Q: The target is a VOC domain-containing protein from Leptolyngbyaceae: MAQNWSLNAVRVFVSDIENAKIFYCDLLGWVPKEDGRDKGFLLFEAGAVQLVVETVDVEAQQAWKLAGRFTGVSFEVDDVYALYESLVRKGVEFVSIPEAKDWGGVVASFVDPDRNGITIFSSAK

The starting minibinder is: SRRRRERERAEELWLSLFFRHLKLLRERDAEGLYEVMKRELEVAVLIGDERLVELAREAVREMGGASDEEKIELAERYLKLYHRRRFQKR

This is the structural model for those sequences.
């Protein structure tokens, strides 16, 4: 009997949920669907998928190094160059300047306070 | 102090030039990139960052006789190196 698979969530692990709130909400401007900081998480809607920012369990961090990874999450945005400038002026650290790619997009990646890497993408302009 | 104020002004000018450089890359404006690189060299000297001076001087030298496409490539390479040196905390 085949199971129906639906992508529910992507999880991003952090060491300090209050620092994460400052970063994801105050600096990036994301509005949480649910602010569960008293329970160690922030829940965001990312289209049909949830993005959950949550504190890392000490045992799991020691075993798997869950915080401080390149997440593989990519957000489409209207203008990578404009967002890059805005975020750099707010002190967000980027891996590199925006790069136009041969396949026709522009990409840039930034890191959060735990050095989780997240990518932004837009059509080349 | 006077030295602190001077460094703050140089850093503000530098940041302004950095984003202008990025805009010119987006526009692929080779002549604008050559001009902004010469200004960035001047500012690197004022900041006193010997490595940035070396990088900027070499790039400007190479751009002096380069095609438009070569100018764009050289300016982009410089800005990537500059980003790594000035913005990354590693």
């Amino acid at each position: 009997m085949a199971q129906n698979w639906s992508l529910n969530a992507v999880r991003v692990f952090v060491s300090d949920i209050e620092n994460a709130k400052i970063f994801y909400c105050d600096l990036l401007g994301w509005v949480p669907k649910e602010d569960g900081r008293d329970k160690g998480f922030l829940l965001f809607e990312a289209g049909a998928v949830q993005l959950v920012v949550e504190t890392v369990d000490v045992e799991a961090q020691q075993a798997w190094k869950l915080a401080g990874r390149f997440t593989g999450v990519s957000f489409e945005v209207d203008d990578v160059y404009a967002l890059y400038e805005s975020l750099v002026r707010k002190g967000v650290e980027f891996v590199s300047i925006p790069e136009a790619k041969d396949w026709g997009g522009v990409v840039a990646s930034f890191v959060d306070p735990d050095r989780n890497g997240i990518t932004i993408f837009s059509s080349a302009k | 102090s006077r030295r602190r104020r001077e460094r703050e002004r140089a850093e503000e000018l530098w940041l302004s030039l950095f984003f202008r450089h990025l805009k010119l890359l987006r526009e692929r404006d080779a002549e604008g990139l050559y001009e902004v690189m010469k200004r960035e060299l001047e500012v690197a000297v004022l900041i006193g960052d010997e490595r940035l001076v070396e990088l900027a001087r070499e790039a400007v030298r190479e751009m002096g006789g380069a095609s438009d496409e070569e100018k764009i490539e050289l300016a982009e390479r410089y800005l990537k190196l500059y980003h790594r040196r000035r913005f990354q905390k590693r």

Where do they meet?

A: The target's site combines a helix (Tyr81, Tyr84, Glu85, Val88, Arg89), a loop from Glu93 to Pro98, and Arg115 on a strand. The binder faces it with its first and fourth helices and its tail. Every structure and every shift in binding here is computed, not measured.

Q: Is there any binding benefit from F18V+K80W+K89V+R90H?

A: None; it is a large predicted liability. In the starting design, binder Phe18 rests on target Tyr84 and Ile97, binder Lys80 forms a salt bridge with target Glu99, and the tail's Lys89 meets target Glu93. The variant has no reliable pose, so the damage cannot be traced to one change.

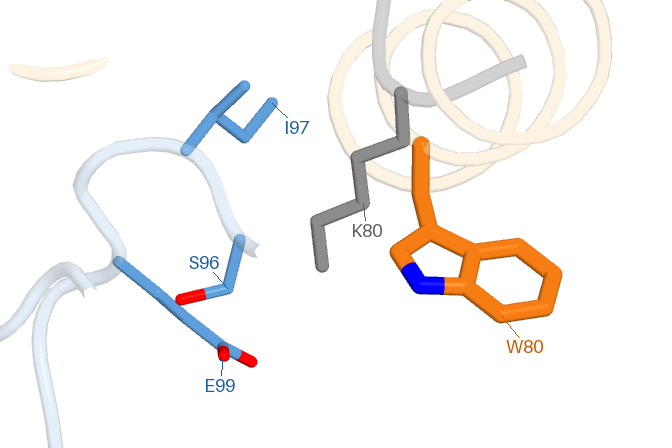
K80W beside target Ser96, Ile97 and Glu99, with the old side chain gray, the new one orange and the target's residues blue. Throughout, dashed lines are the polar contacts of just the one model drawn; only those that persist from model to model count as bonds in the text.

Q: Is F19V+R26F beneficial, detrimental or neutral?

A: Detrimental, by prediction. On the binder's first helix, Phe19 covers target Tyr84, Glu85, Val88 and Arg89, while Arg26 pairs with target Asp79. The variant's placement is uncertain, but valine probably covers too little of that surface, and phenylalanine cannot form a salt bridge.

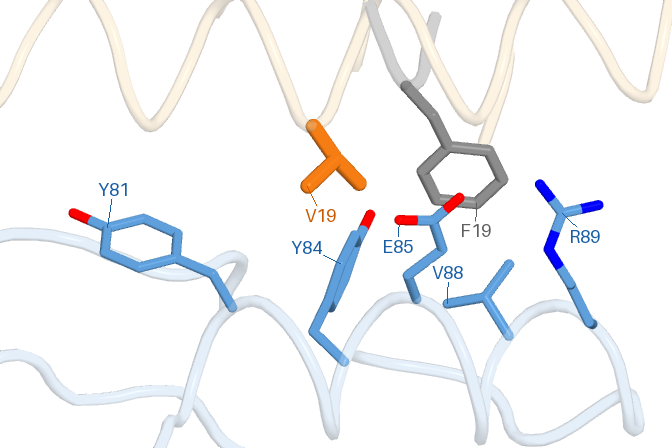
F19V among target Tyr81, Tyr84, Glu85, Val88 and Arg89.

Q: Would one expect H83V+Q88N to bind less well than the incumbent, the best design so far?

A: Yes, weaker binding is expected. Binder His83, on the fourth helix, hydrogen-bonds to target Tyr84 and the Phe94 backbone, and binder Gln88 reaches the target's Val95 backbone. Valine's side chain cannot hydrogen-bond and asparagine is shorter than glutamine, though no dependable pose shows which matters.

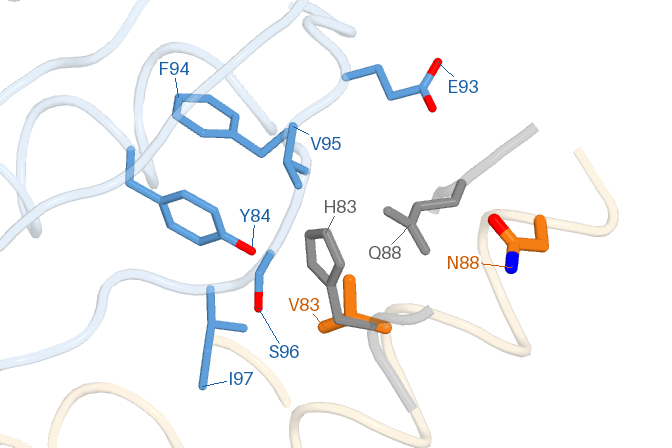
H83V+Q88N laid onto the earlier pose, near target Tyr84, Phe94 and Val95.

Q: Does S16D+R86M improve the fit to the target?

A: Yes, predicted binding improves greatly, making this the incumbent. Neither original residue has a steady target contact. Now binder Asp16 forms a salt bridge with target Arg89, and binder Met86 grazes target Val88. Binder Phe87 gains target Val92 and Glu93, although the binder's Arg26 salt bridge and Gln88 hydrogen bond disappear. The new charge pair is a plausible cause, but the two changes are not separated.

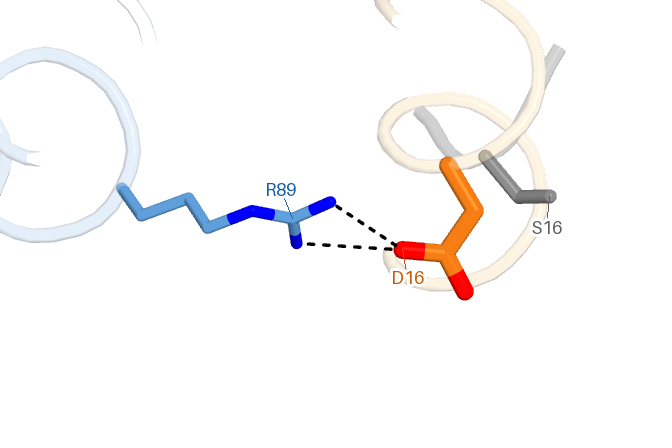
S16D beside target Arg89.

Q: Is the D16K+L22I+R26H+L79M design a better binder than the incumbent?

A: No, it is predicted to be far poorer. Binder Lys16 puts a positive charge by target Arg89, ending the salt bridge. Binder Ile22 trades target Pro98 for Ile97, binder His26 hydrogen-bonds to target Tyr81, and binder Met79 keeps leucine's contact with target Ile97. Since those positions stay engaged, the charge reversal is the likeliest cost.

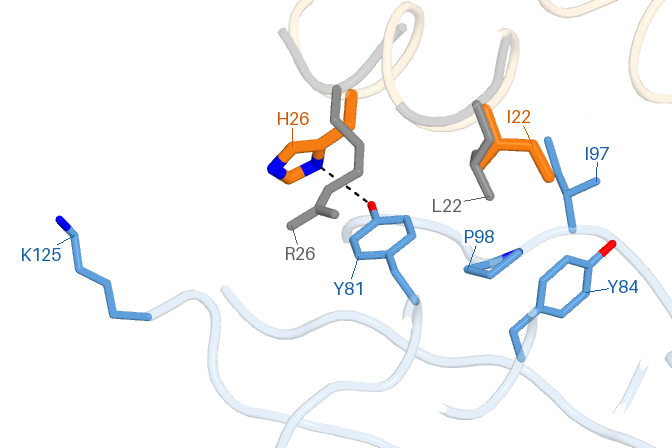
L22I+R26H near target Tyr81, Tyr84, Ile97 and Pro98.

Q: Any benefit from R26E+L79Y?

A: None; modelled binding falls sharply. Binder Glu26 still lies against target Tyr81, and binder Tyr79 stays on target Ile97 while adding a hydrogen bond to Tyr84. However, binder Phe18 loses that same target tyrosine. The larger ring may crowd its neighbours, or the acid may sit poorly near target Asp79.

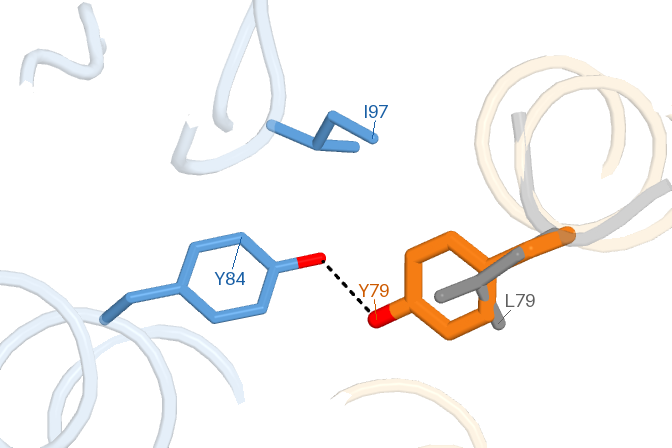
L79Y beside target Tyr84 and Ile97.

Q: Which label suits L22S+F87E: beneficial, detrimental or neutral?

A: Strongly detrimental, in the prediction. Binder Leu22 nestles against target Tyr81, Tyr84 and Pro98, whereas the small, polar serine makes no lasting contact. Binder Glu87 replaces a ring lying on target Val92 and Glu93 with a negative charge next to that glutamate. Lost hydrophobic packing and repulsion could both contribute.

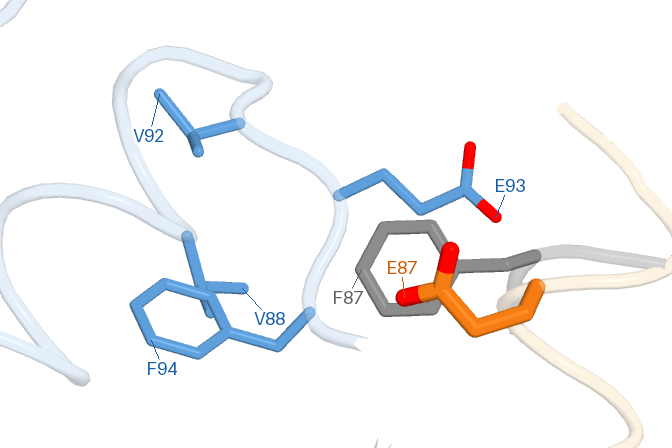
F87E near target Val88, Val92, Glu93 and Phe94.

Q: Should one anticipate weaker binding from L15F+F19E+L22F+R26S?

A: Yes, much weaker binding is anticipated. All four changes lie on the binder's first helix, where Phe19 and Leu22 cover the target's helix, Arg26 meets target Tyr81 and Leu15 skims target Arg89. No convincing pose emerges. Burying a charge in place of Phe19 is probably costly, but the other changes may share the blame.

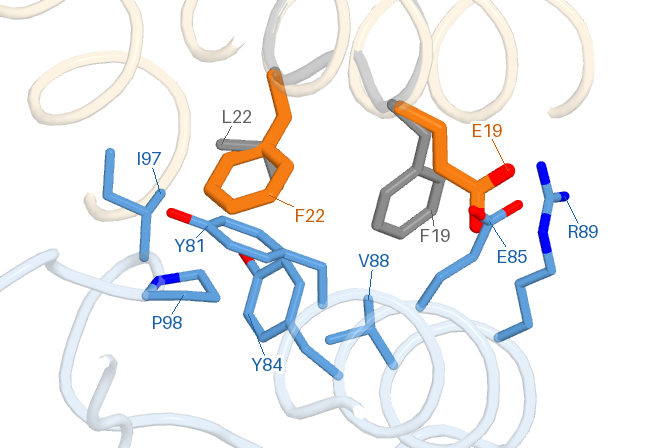
F19E+L22F laid onto the earlier pose, near target Tyr81, Tyr84, Glu85 and Val88.

Q: Does F19V+F87L improve complementarity?

A: No, computed binding worsens. Binder Val19 keeps only target Glu85, giving up Tyr84, Val88 and Arg89. Binder Leu87 holds target Glu93 but not Val92. Binder His83 also loses its hydrogen bond to target Tyr84. The smaller side chains seem to leave the site underfilled, despite the return of the binder's Arg26 salt bridge.

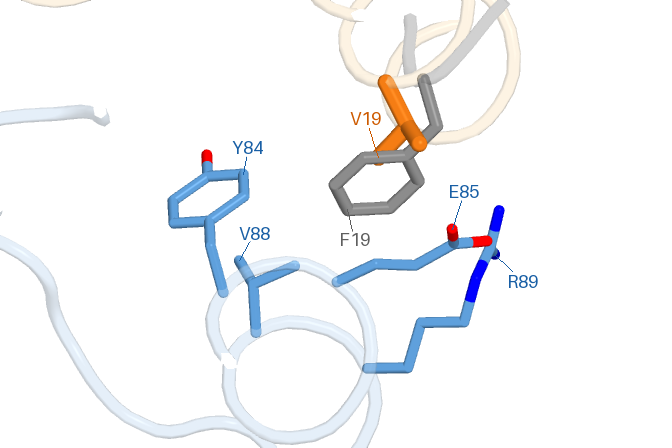
F19V beside target Tyr84, Glu85, Val88 and Arg89.

Q: Does D16E+H83V make a better binder than the incumbent?

A: No, a far poorer one is predicted, and its position on the target is unresolved. Glutamate keeps the charge that binder Asp16 offers target Arg89, but with a longer reach. Valine lacks the ring and hydrogen bonds with which binder His83 spans the target's helix and loop. Both designs containing H83V fare worse, which suggests the histidine matters.

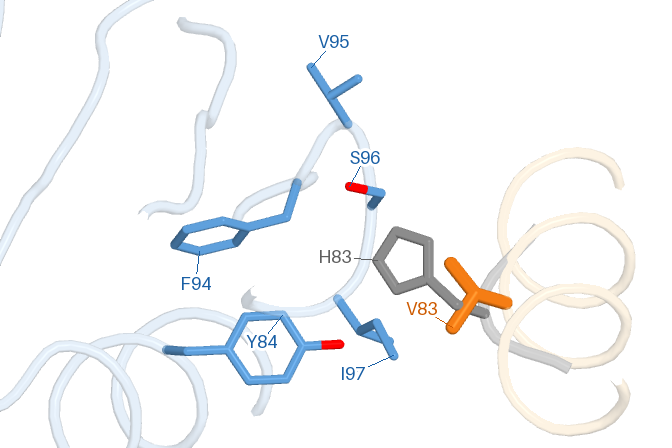
H83V laid onto the earlier pose, near target Tyr84, Phe94, Ser96 and Ile97.

Q: Is anything gained from D16Q+L22Y+R26T+K80Q?

A: No, it is a major predicted liability. Binder Tyr22 adds a hydrogen bond to the target's Pro98 backbone but leaves target Tyr84. Binder Thr26 and Gln80 retain target Tyr81 and Ile97, respectively. Neutral Gln16 on the binder only brushes target Arg89, so the missing salt bridge and altered packing may outweigh the new bond.

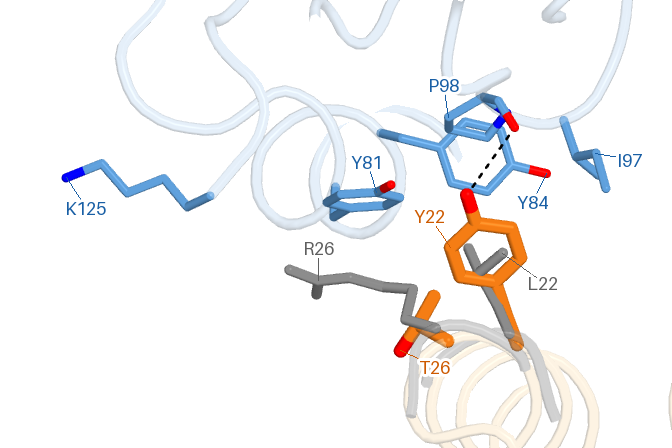
L22Y+R26T near target Tyr81, Tyr84, Ile97 and Pro98.

Q: Choose a label for R9E+L15I+L46E+R85H: beneficial, detrimental or neutral.

A: Beneficial, by prediction, and this design becomes the incumbent. Binder positions 9, 46 and 85 make no steady target contact before or after, and binder Ile15 just grazes target Arg89, as leucine does. Elsewhere, binder Gln88 settles on target Glu93 and hydrogen-bonds to the Phe94 and Val95 backbone, while binder Phe87 leaves target Val92 and Glu93. The changed residues' own contacts do not explain the gain.

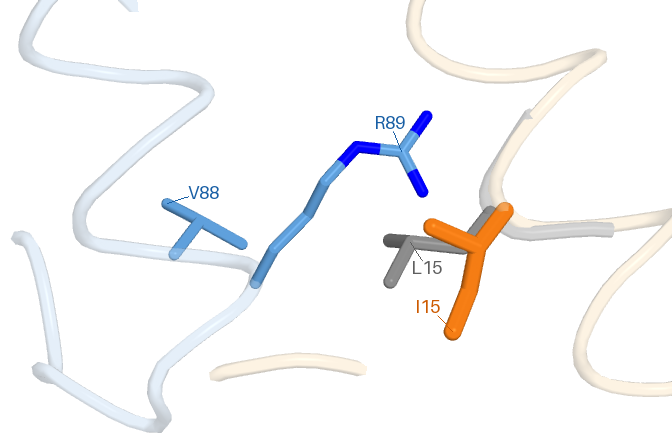
L15I beside target Val88 and Arg89.

Q: Would F19R+K80R be expected to bind less well than this incumbent?

A: Yes, far weaker binding is expected, with no trustworthy pose. Binder Lys80, which leans on target Ile97, changes conservatively. F19R is the likelier problem, because it offers a flexible, charged group to target Tyr84 and Val88, close to the like-charged Arg89.

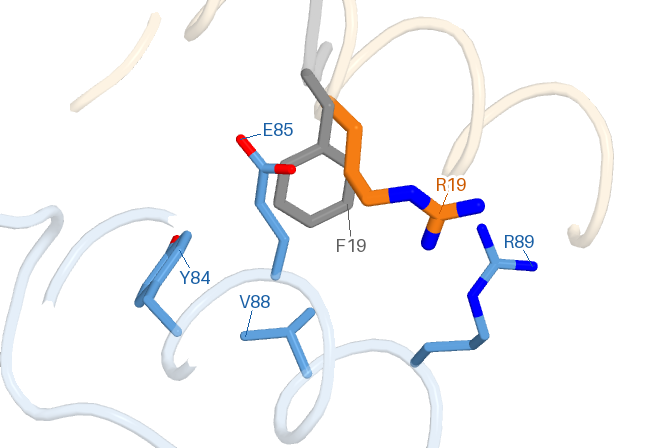
F19R among target Tyr84, Glu85, Val88 and Arg89.

Q: Does D16K+R90K make the interface more complementary?

A: No, predicted binding worsens. Binder Arg90 sits near the like charge of target Arg115, whereas its lysine replacement has no steady partner. That seems unlikely to hurt, which points to binder Lys16 and the loss of the salt bridge with target Arg89.

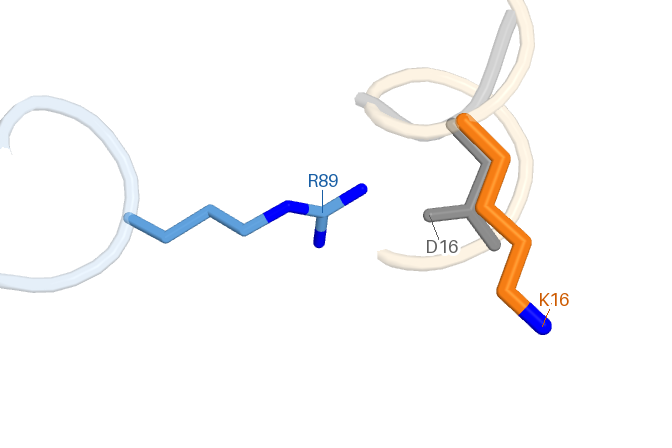
D16K beside target Arg89.

Q: Is D16F+F18Y+F19E+F87K a better binder than the incumbent?

A: No, it is modelled as much poorer and cannot be placed with confidence. The binder loses the acid facing target Arg89, adds a hydroxyl to its ring on target Tyr84, and swaps Phe19 and Phe87, both resting on target Val88, for charged residues. Charge pairing and hydrophobic cover probably suffer together.

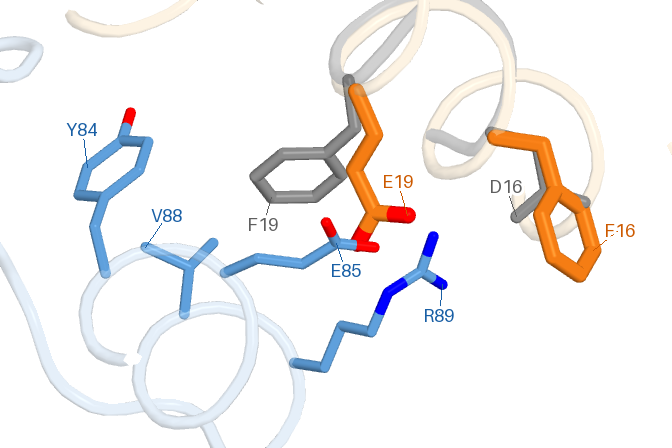
D16F+F19E laid onto the earlier pose, near target Tyr84, Glu85, Val88 and Arg89.

Q: Any binding benefit from D16T+F87Y?

A: None; the predicted loss is large. Binder Thr16 scarcely reaches target Arg89 and has no charge to pair with it. Binder Tyr87 leaves phenylalanine's place on target Val88 to meet Glu93 and hydrogen-bond to the Val92 backbone, while binder Gln88 loses its hold on that loop. The new bond apparently fails to repay those losses.

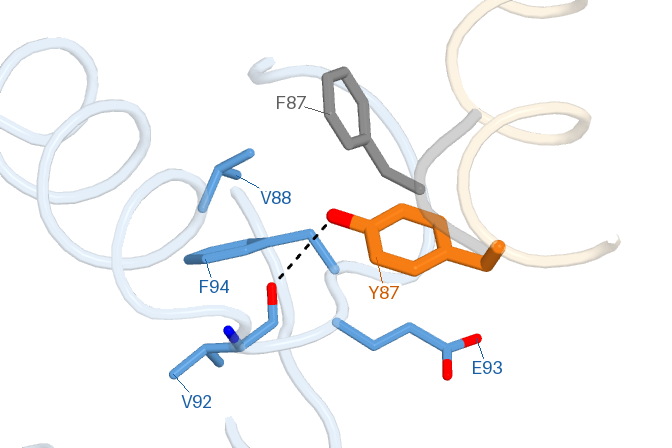
F87Y near target Val88, Val92, Glu93 and Phe94.

Q: Which design is best overall?

A: The one carrying S16D+R86M and R9E+L15I+L46E+R85H. It has a confidently modelled interface and is predicted to bind far better than the start.

Its sequence is: SRRRREREEAEELWIDLFFRHLKLLRERDAEGLYEVMKRELEVAVEIGDERLVELAREAVREMGGASDEEKIELAERYLKLYHRHMFQKR

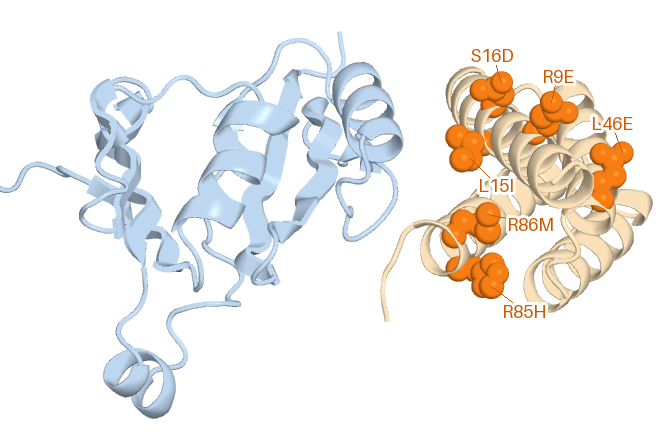
The final complex, with the target pale blue, the binder pale orange and side chains that differ from the start as orange spheres.

Q: What does this target want from a binder?

A: Since the changes come in groups, each preference is an inference. On the binder's first helix, the predictions favor aspartate at 16 opposite target Arg89, phenylalanine at 19 across target Tyr84 and Val88, and hydrophobic Phe18 and Leu22 against the target's tyrosines, with Arg26 alongside.

On the binder's fourth helix and tail, they favor Leu79 and Lys80 on target Ile97, His83 hydrogen-bonding between the target's helix and loop, Phe87 on target Val88, and Gln88 reaching the loop's backbone.

They argue against neutral or positive residues at binder position 16, small or charged ones at 19, serine at 22, valine at 83 and charges at 87. They also disfavor adding a hydrogen bond at the expense of existing packing.